The target was the RNA 2',3'-cyclic phosphodiesterase of a Lachnospiraceae bacterium, with the sequence: MRLFIAIELIDRVKDELSMIQKRIKLQGMKGNFTVRENMHLTLAFIGEYSDPEQVSDVLNDVVYDPMKIALDGFGCFKDLYWIGIKEDKGLIENVKRIRKALSDNDIPFDRKKFVPHITLVRNMEYDKNLPSDCPFPAAMDVEYISLMRSDRGKSGMIYTPIAEYVI

The starting binder was a nanobody with the sequence: QVQLVESGGGLVQAGGSLRLSCAASGFTSPPNNARWYRQAPGKEREWVAAINASSGATYYADSVKGRFTISRDNAKNTVYLQMNSLKPEDTAVYYCNVIARVTIIRQEQYWGQGTQVTVSA

Predicted starting complex, target first:
């Protein structure tokens, strides 16, 4: 089972992200645009793992600080265009606690530096400087985090929450 | 029949101390984490402190660090909030909150009725 830990986004945030996608399409950006239902903020990527119940038990025991998600800035990783998140002390602390809990229980995860972002386009093709604006900032208070399952569907990736943890 | 019953609130002068208690009963499984929140008149409810049921690790909001201490007595199934060096800004209704796992995939929150703390200048 392919697993990751994420914050699911409220409609107001997804509306803003959809507006950003429309603008960058009109500016000539091409690629695989993230469908609205798949927009999310990844906190930790586990990948293929055989025991989702162990992961759920580990996450159930973590104490989470309050977090706020506010869209801020943009960037890319090679051909992946994303919108950034304003630095939030609770978000940074909670990712550290999640990673420590996974590590203490020998659950493998992606150990790259945490760069909070929401992916809007994959396999990006764009021949100009990346758009520099986020003219309609949106924010949300986080009410829970989710353990997500990732599956390949007929029309692309399907992300299914399989457990939730109250903030 | 899950119940959380807070006690220990009252009127105290600035610089004084109070100890809040939250007695828990009716849970079918041990609570994972316990928290204290507070709500002043006209303001949103804010998180104050948390304690991990397994490890006993404690966490505090910046506004109360060094003044408040959360603790737990497992034998009594009770969570405490020791509040020292109280300020008028600490005046609020204080709520106990417990997060319990109700299924393998689902947590739920439980709240007490609250206890009033009033700190006079």
């Amino acid at each position: 089972m392919r697993l990751f830990i994420a914050i699911e986004l409220i409609d107001r945030v997804k509306d803003e992200l959809s507006m950003i996608q429309k603008r960058i399409k009109l500016q000539g950006m091409k690629g695989n645009f993230t469908v609205r239902e798949n927009m999310h903020l990844t906190l930790a990527f586990i990948g293929e793992y055989s025991d989702p119940e162990q992961v759920s038990d580990v996450l159930n025991d973590v104490v989470y600080d309050p977090m706020k998600i506010a869209l801020d800035g943009f960037g890319c990783f090679k051909d992946l265009y994303w919108i950034g998140i304003k630095e939030d002390k609770g978000l940074i602390e909670n990712v550290k606690r999640i990673r420590k809990a996974l590590s203490d229980n020998d659950i493998p995860f992606d150990r790259k530096k945490f760069v909070p972002h929401i992916t809007l386009v994959r396999n990006m093709e764009y021949d100009k400087n990346l758009p520099s604006d986020c003219p309609f900032p949106a924010a949300m208070d986080v009410e829970y985090i989710s353990l997500m399952r990732s599956d390949r569907g007929k029309s692309g990736m399907i992300y299914t929450p399989i457990a939730e943890y109250v903030i | 029949q899950v119940q959380l019953v807070e006690s220990g609130g009252g009127l105290v002068q600035a610089g004084g101390s109070l100890r809040l208690s939250c007695a828990a009963s009716g849970f079918t499984s041990p609570p994972n984490n316990a928290r204290w929140y507070r709500q002043a008149p006209g303001k949103e409810r804010e998180w104050v402190a948390a304690i991990n049921a397994s490890s006993g690790a404690t966490y505090y909001a910046d506004s109360v660090k060094g003044r408040f201490t959360i603790s737990r007595d497992n034998a009594k199934n009770t969570v405490y909030l020791q509040m020292n060096s109280l300020k008028p800004e600490d005046t609020a209704v204080y709520y106990c909150n417990v997060i319990a796992r109700v299924t393998i995939i689902r947590q739920e929150q439980y709240w007490g009725q609250g206890t009033q703390v009033t700190v006079s200048a």

Residues were numbered sequentially along each chain, not by an antibody scheme. The starting nanobody covered a helix bearing target Asn60 and Asp61, the following loop from Val62 to Pro66, and the C-terminal strand from Ile162 to Val166. Its CDR1 and CDR2 faced mainly the helix end and loop, while CDR3 lay along the strand. All structures and effects on binding were computed, not measured, and reflect how a structure prediction model judged the interface. Each mutant was built on, and compared with, the best nanobody so far, called the parent sequence.

The first mutant combined Asn33Ser in CDR1 with Arg101Asn in CDR3. Asn33 had hydrogen-bonded to the backbone of target Val62 and rested on Val63, while Arg101 had reached target Ser56 and Asn60 and formed a salt bridge with Asp57. The mutant scored far below the parent sequence and was dropped. It could not be placed reliably on the target. Removing a long, positive side chain from beside an acidic helix may have been costly, though the two mutations were not separated.

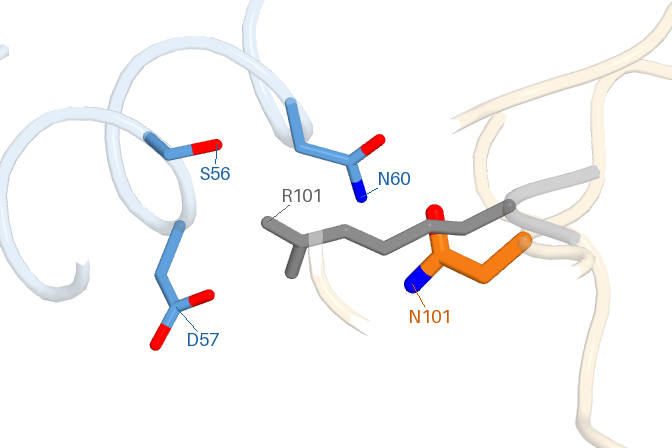
Arg101Asn, laid onto the parent pose, near target Ser56, Asp57 and Asn60, with the old side chain gray, the new one orange and target residues blue. Each close-up shows one of several predicted models, with close polar atoms joined by dashes; the discussion ignores those that don't recur across predictions.

The second mutant carried Ile99Val and Ile105Ala, both in CDR3. Ile99 had leaned on target Val166, and Ile105 had covered target Ile162 and Ala163 while pairing its backbone with Glu164. The modelled interface improved, and this became the parent sequence. Val99 still met Val166, and Ala105 kept the backbone bond without the side-chain packing. Binder Gln107 also settled against Val166, so smaller residues may have let CDR3 sit closer to the strand, though neither mutation could be credited alone.

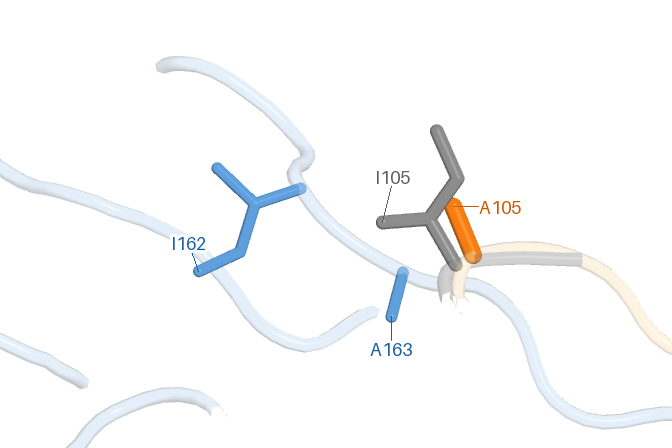
Ile105Ala beside target Ile162 and Ala163.

Tyr59Ser, in CDR2, removed a ring that had lain against target Val63 and Arg97. It was predicted to boost binding and was carried forward. The serine hydrogen-bonded to target Asp65 and Arg97. A hydroxyl can both donate and accept hydrogen bonds, and on a short side chain it probably fitted this oppositely charged pair better than the bulky ring had.

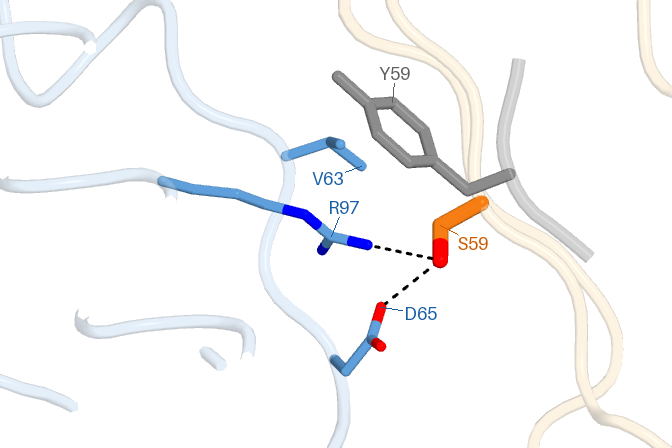
Tyr59Ser among target Val63, Asp65 and Arg97.

Ser55Thr added a methyl group to a CDR2 residue that had hydrogen-bonded to the backbone of target Asp61. The mutant scored about level with the parent sequence, which was retained. Threonine only grazed Asp61, and binder Asn52 lost its bond to the target Asn60 backbone, suggesting that these bonds contributed little.

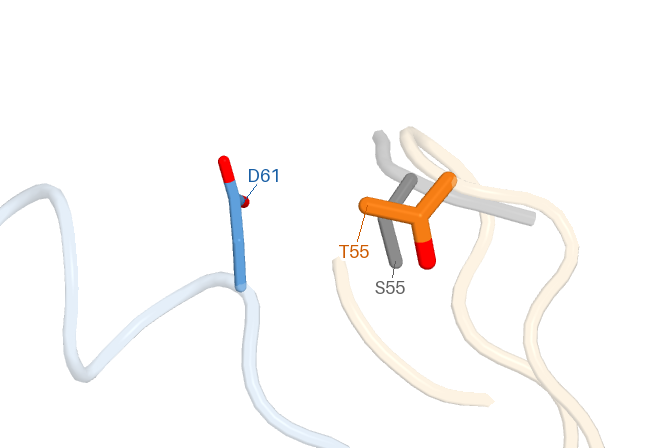
Ser55Thr next to target Asp61.

Val99Met lengthened the CDR3 side chain resting on target Val166. This mutant was predicted to bind worse and was discarded. Methionine touched the same residue, so the contacts did not explain the loss. With isoleucine and valine both accommodated, the position may prefer a compact, branched side chain to a long, flexible one.

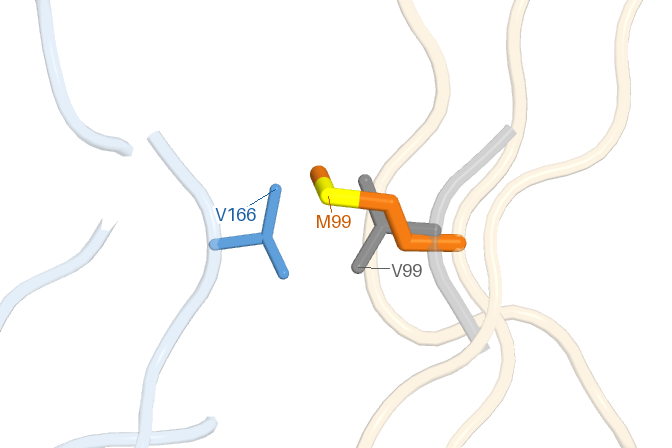
Val99Met against target Val166.

Asn33Ser was then made alone, in a parent sequence where Asn33 only brushed target Val62 and Val63. The calculation was indifferent to it, and it was not kept. Serine made no lasting contact, while binder Asn52 gained a bond to the Val62 backbone. This pointed to Arg101Asn as the likelier cause of the first mutant's result, although the background had since changed.

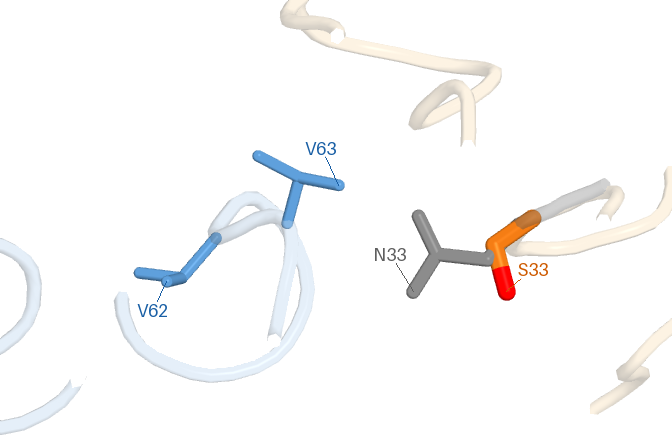
Asn33Ser near target Val62 and Val63.

The seventh mutant combined Asn52Asp, Ser55Gly, Ser59Asn and Gln107Glu. Asn52 and Ser55 had bonded to the target backbone at Asn60 and Asp61, respectively, and Ser59 to target Asp65 and Arg97. Gln107 had engaged target Asn60, Tyr165 and the Val166 backbone. The modelled interface deteriorated sharply, and the set was rejected. Asp52 shifted onto Val63, Gly55 lost contact, Asn59 held only Asp65, and Glu107 kept only the backbone bond. Binder Arg101 also left target Ser56 and Asp57 for Asn60 and the Glu164 backbone. Adding two carboxylates near an already acidic surface was a plausible cause, but was not isolated.

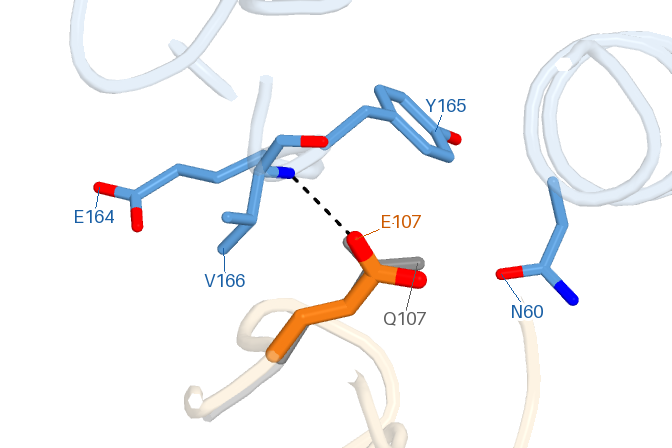
Gln107Glu with target Asn60, Glu164, Tyr165 and Val166.

The eighth mutant carried Asn33Asp, Ala53Leu, Ser55Thr and Thr103Ser. Asn33 had been at the margin of target Val62 and Val63, Ser55 had bonded to the target Asp61 backbone, and Ala53 and Thr103 had no regular partner. The combination was favored by the calculation and became the parent sequence. Thr55 now rested on Asp61, Asp33 skimmed Val62, and Leu53 and Ser103 stayed clear of the target. Elsewhere, binder Arg35 gained a bond to the target Val166 backbone, binder Asn32 moved to the target Asn60 backbone, and Arg101 traded target Ser56 for Asn60. The benefit may therefore have come indirectly, from how the loops were held. Ser55Thr had been neutral alone, and no single mutation could be credited.

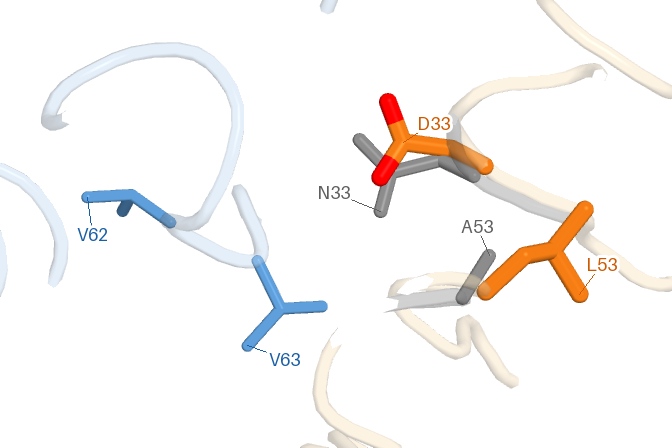
Asn33Asp and Ala53Leu, with target Val62 and Val63.

Asn52Val, Ser59Asp, Gln107Tyr and Gln109Phe were introduced together. Asn52 had contacted target Asn60 and Asp61, and Ser59 had linked target Asp65 and Arg97. Both glutamines had lain on target Val166, with Gln107 also bonding to its backbone and touching Tyr165. The mutant was predicted to bind much worse and was set aside. No dependable binding mode emerged. Valine could not offer a side-chain hydrogen bond, aspartate might repel Asp65, and the rings might crowd the strand, but these possibilities could not be told apart.

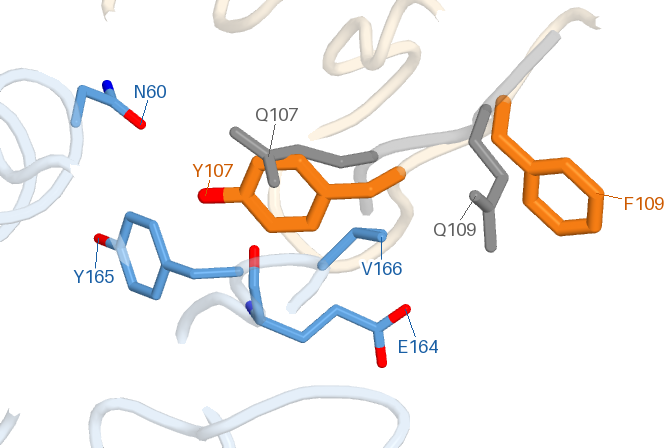
Gln107Tyr and Gln109Phe, laid onto the parent pose, with target Asn60, Glu164, Tyr165 and Val166.

The tenth mutant comprised Asp33Asn, Arg35Lys, Ser54Phe and Ile104Tyr. Arg35 had bonded to the target backbone at Val166 and Ile167. The others had made only glancing contact with the target, Asp33 at Val62, Ser54 at Asp61, and Ile104 at Ile162 and Ala163. It scored below the parent sequence, which stayed in place. Asn33 remained peripheral, Phe54 met Asp61, and Tyr104 packed and hydrogen-bonded with target Glu53 and Ser56. However, Lys35 reached only Ile167, and binder Arg101 released target Asn60. The new aromatic contacts may not have made up for these losses, since lysine's amine spans less than arginine's guanidinium group.

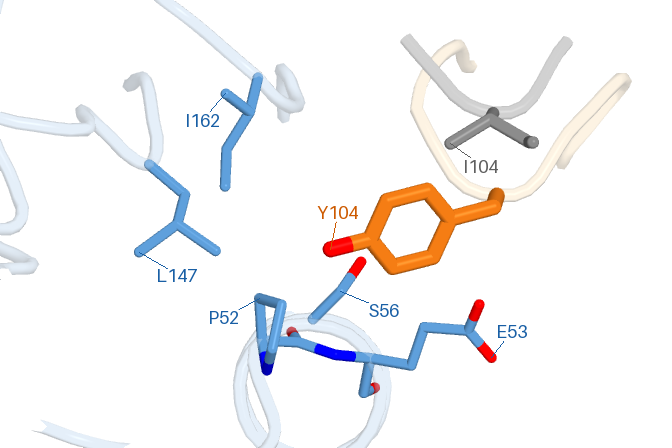
Ile104Tyr with target Pro52, Glu53, Ser56, Leu147 and Ile162.

Asp33Asn was next paired with Ser59Tyr, restoring two starting residues. Asp33 had lightly touched target Val62, and Ser59 had bonded to target Asp65 and Arg97. The pair was predicted to diminish binding and was not adopted. Both new residues leaned on target Val63, and Tyr59 also lay against Arg97, but the serine's hydrogen bonds were gone. Binder Arg35 lost target Val166, and framework Glu44 came near the like-charged target Asp141. The result agreed with the earlier preference for serine at 59, though position 33 may have contributed.

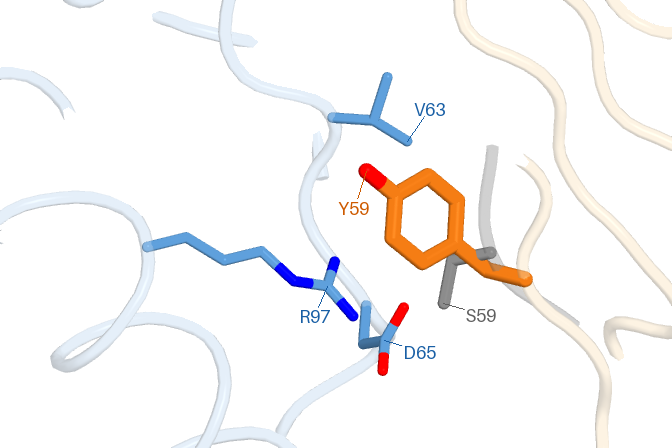
Ser59Tyr with target Val63, Asp65 and Arg97.

Arg35Asn and Val99Pro altered two residues facing the target's C-terminus, where Arg35 had held the backbone of Val166 and Ile167 and Val99 had touched Val166. The mutant was strongly disfavored by the calculation and was abandoned. Its position on the target was uncertain. Asparagine was probably too short to replace arginine, and proline, lacking a backbone NH, may have distorted the base of CDR3. Either could have been responsible.

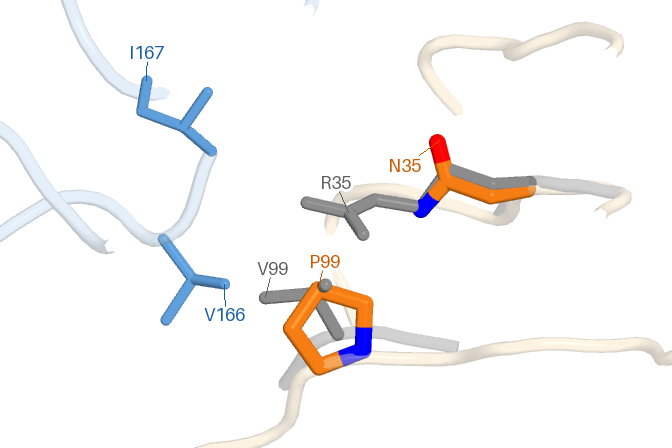
Arg35Asn and Val99Pro, laid onto the parent pose, near target Val166 and Ile167.

Asp33Arg reversed the charge of a CDR1 residue that had been in faint contact with target Val62. The modelled interface deteriorated, so Asp33 was retained. Arginine reached target Tyr64 and bonded to the Val166 backbone, but binder Arg35 lost its own bond there, and binder Asn32 and Asn52 let go of the target Asn60 backbone. The long, positive side chain appeared to compete with Arg35, displacing existing contacts as it made new ones.

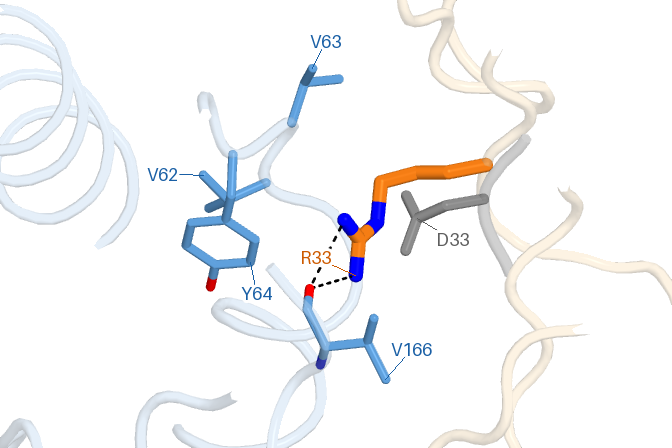
Asp33Arg with target Val62, Val63, Tyr64 and Val166.

The fourteenth mutant joined Thr58Ile with Ala105Gly. Thr58 had grazed target Val63, and Ala105 had paired with the backbone of target Glu164. Predicted binding was essentially unchanged, and the parent sequence stood. Ile58 stayed marginal and Gly105 preserved the pairing, although binder Arg101 and Arg106 lost contacts with Glu164, and Arg101 also with target Asn60. Since isoleucine, alanine and glycine all made the backbone bond, position 105 seemed to act mainly through its main chain.

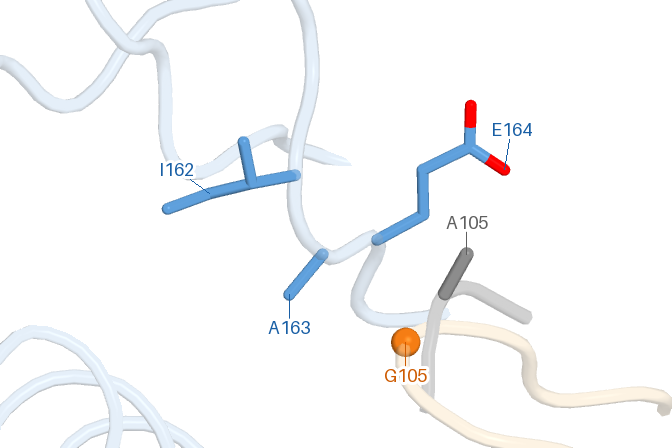
Ala105Gly alongside target Ile162, Ala163 and Glu164.

Ser29Thr, Asn52Arg, Thr58Ala and Ser59Tyr followed as a set. Ser29 had no steady partner, and Thr58 had only skirted target Val63. Asn52 had engaged target Asn60 and Asp61, and Ser59 target Asp65 and Arg97. This mutant scored below the parent sequence and went no further. Thr29 and Ala58 stayed off the target, Arg52 spread from Asp61 to Val63, and Tyr59 again exchanged hydrogen bonds for packing. Binder Thr55 and Ala57 lost contact and Arg35 released target Val166, suggesting that added bulk had shifted CDR2, though the effect of Arg52 itself remained unknown.

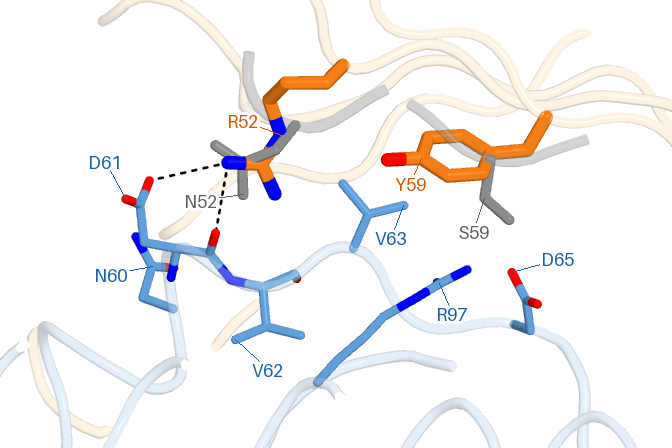
Asn52Arg and Ser59Tyr with target Asn60 to Val63, Asp65 and Arg97.

The sixteenth mutant carried Arg101Lys and Gln107Pro. Arg101 had bonded to target Asn60 and the Glu164 backbone, while Gln107 had covered target Tyr165 and Val166 and bonded to the latter's backbone. The calculation disfavored the pair, which was not retained. Lys101 found no stable partner. Pro107 touched target Tyr144, Glu164 and Val166 without hydrogen bonding, and binder Ala105 lost its backbone pairing. Preserving charge and packing was apparently not enough once the bonds along the strand had gone.

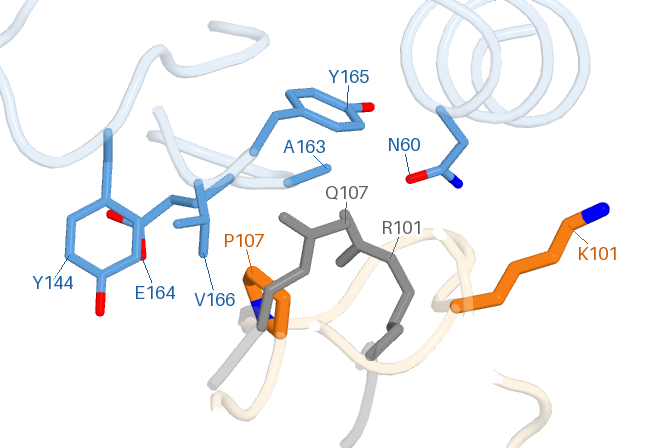
Gln107Pro and Arg101Lys with target Asn60, Tyr144 and Ala163 to Val166.

Ser59Tyr was also made alone, replacing the serine that bridged target Asp65 and Arg97. It was predicted to diminish binding and was rejected. The ring returned to target Val63 and Arg97, binder Asn52 and Thr55 came away from target Asp61, and binder Glu44 again approached target Asp141. This mirrored the third mutant, and suggested that tyrosine could by itself account for the decline of both combinations that had reintroduced it.

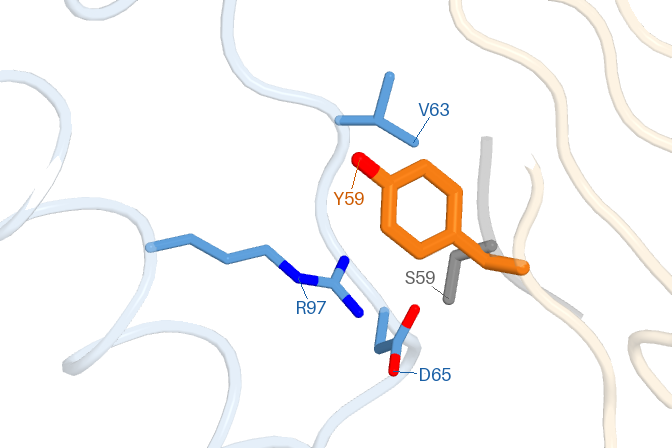
Ser59Tyr beside target Val63, Asp65 and Arg97.

The eighth mutant was thus the best overall. It carried Asn33Asp, Ala53Leu, Ser55Thr, Tyr59Ser, Ile99Val, Thr103Ser and Ile105Ala, had a confidently modelled interface, and was predicted to bind far better than the starting nanobody.

Its sequence was: QVQLVESGGGLVQAGGSLRLSCAASGFTSPPNDARWYRQAPGKEREWVAAINLSTGATSYADSVKGRFTISRDNAKNTVYLQMNSLKPEDTAVYYCNVVARVSIARQEQYWGQGTQVTVSA

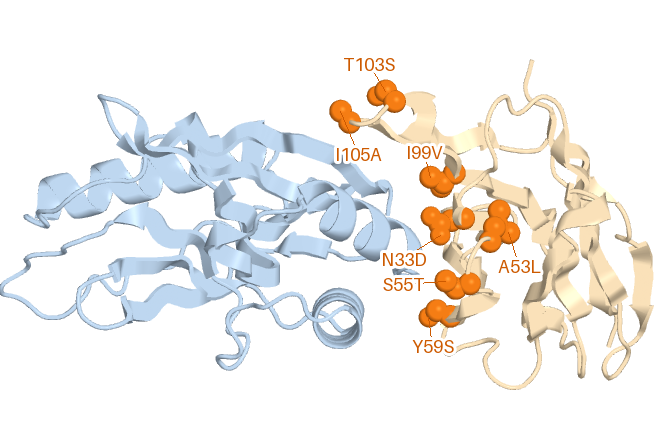
The whole final complex, with the target pale blue, the binder pale orange and side chains that differ from the start as orange spheres.

Taken together, the predictions favored a binder that hydrogen-bonded to the target's exposed backbone. Along the target strand from Glu164 to Ile167, this meant arginine at binder positions 35 and 101, glutamine at 107, and a small residue at 105 pairing through its main chain. The preferences at 35, 101, 105 and 107 rested on combined mutations. Single mutations gave firmer support for serine over tyrosine at 59, between target Asp65 and Arg97, and for valine over methionine at 99, against target Val166. Binder Asn32 and Asn52 held the helix end at target Asn60, while framework Trp47 rested on target Pro66 and framework Asp62 paired with target Lys89.

The predictions favored keeping position 33 short, since arginine there unsettled its neighbors. With less certainty, they argued against proline at 99 or 107, carboxylates at 52, 59 or 107, and lysine or asparagine in place of Arg35 or Arg101. Larger side chains often made new contacts without improving predicted binding, and compact residues that left the backbone hydrogen bonds in place generally fared better.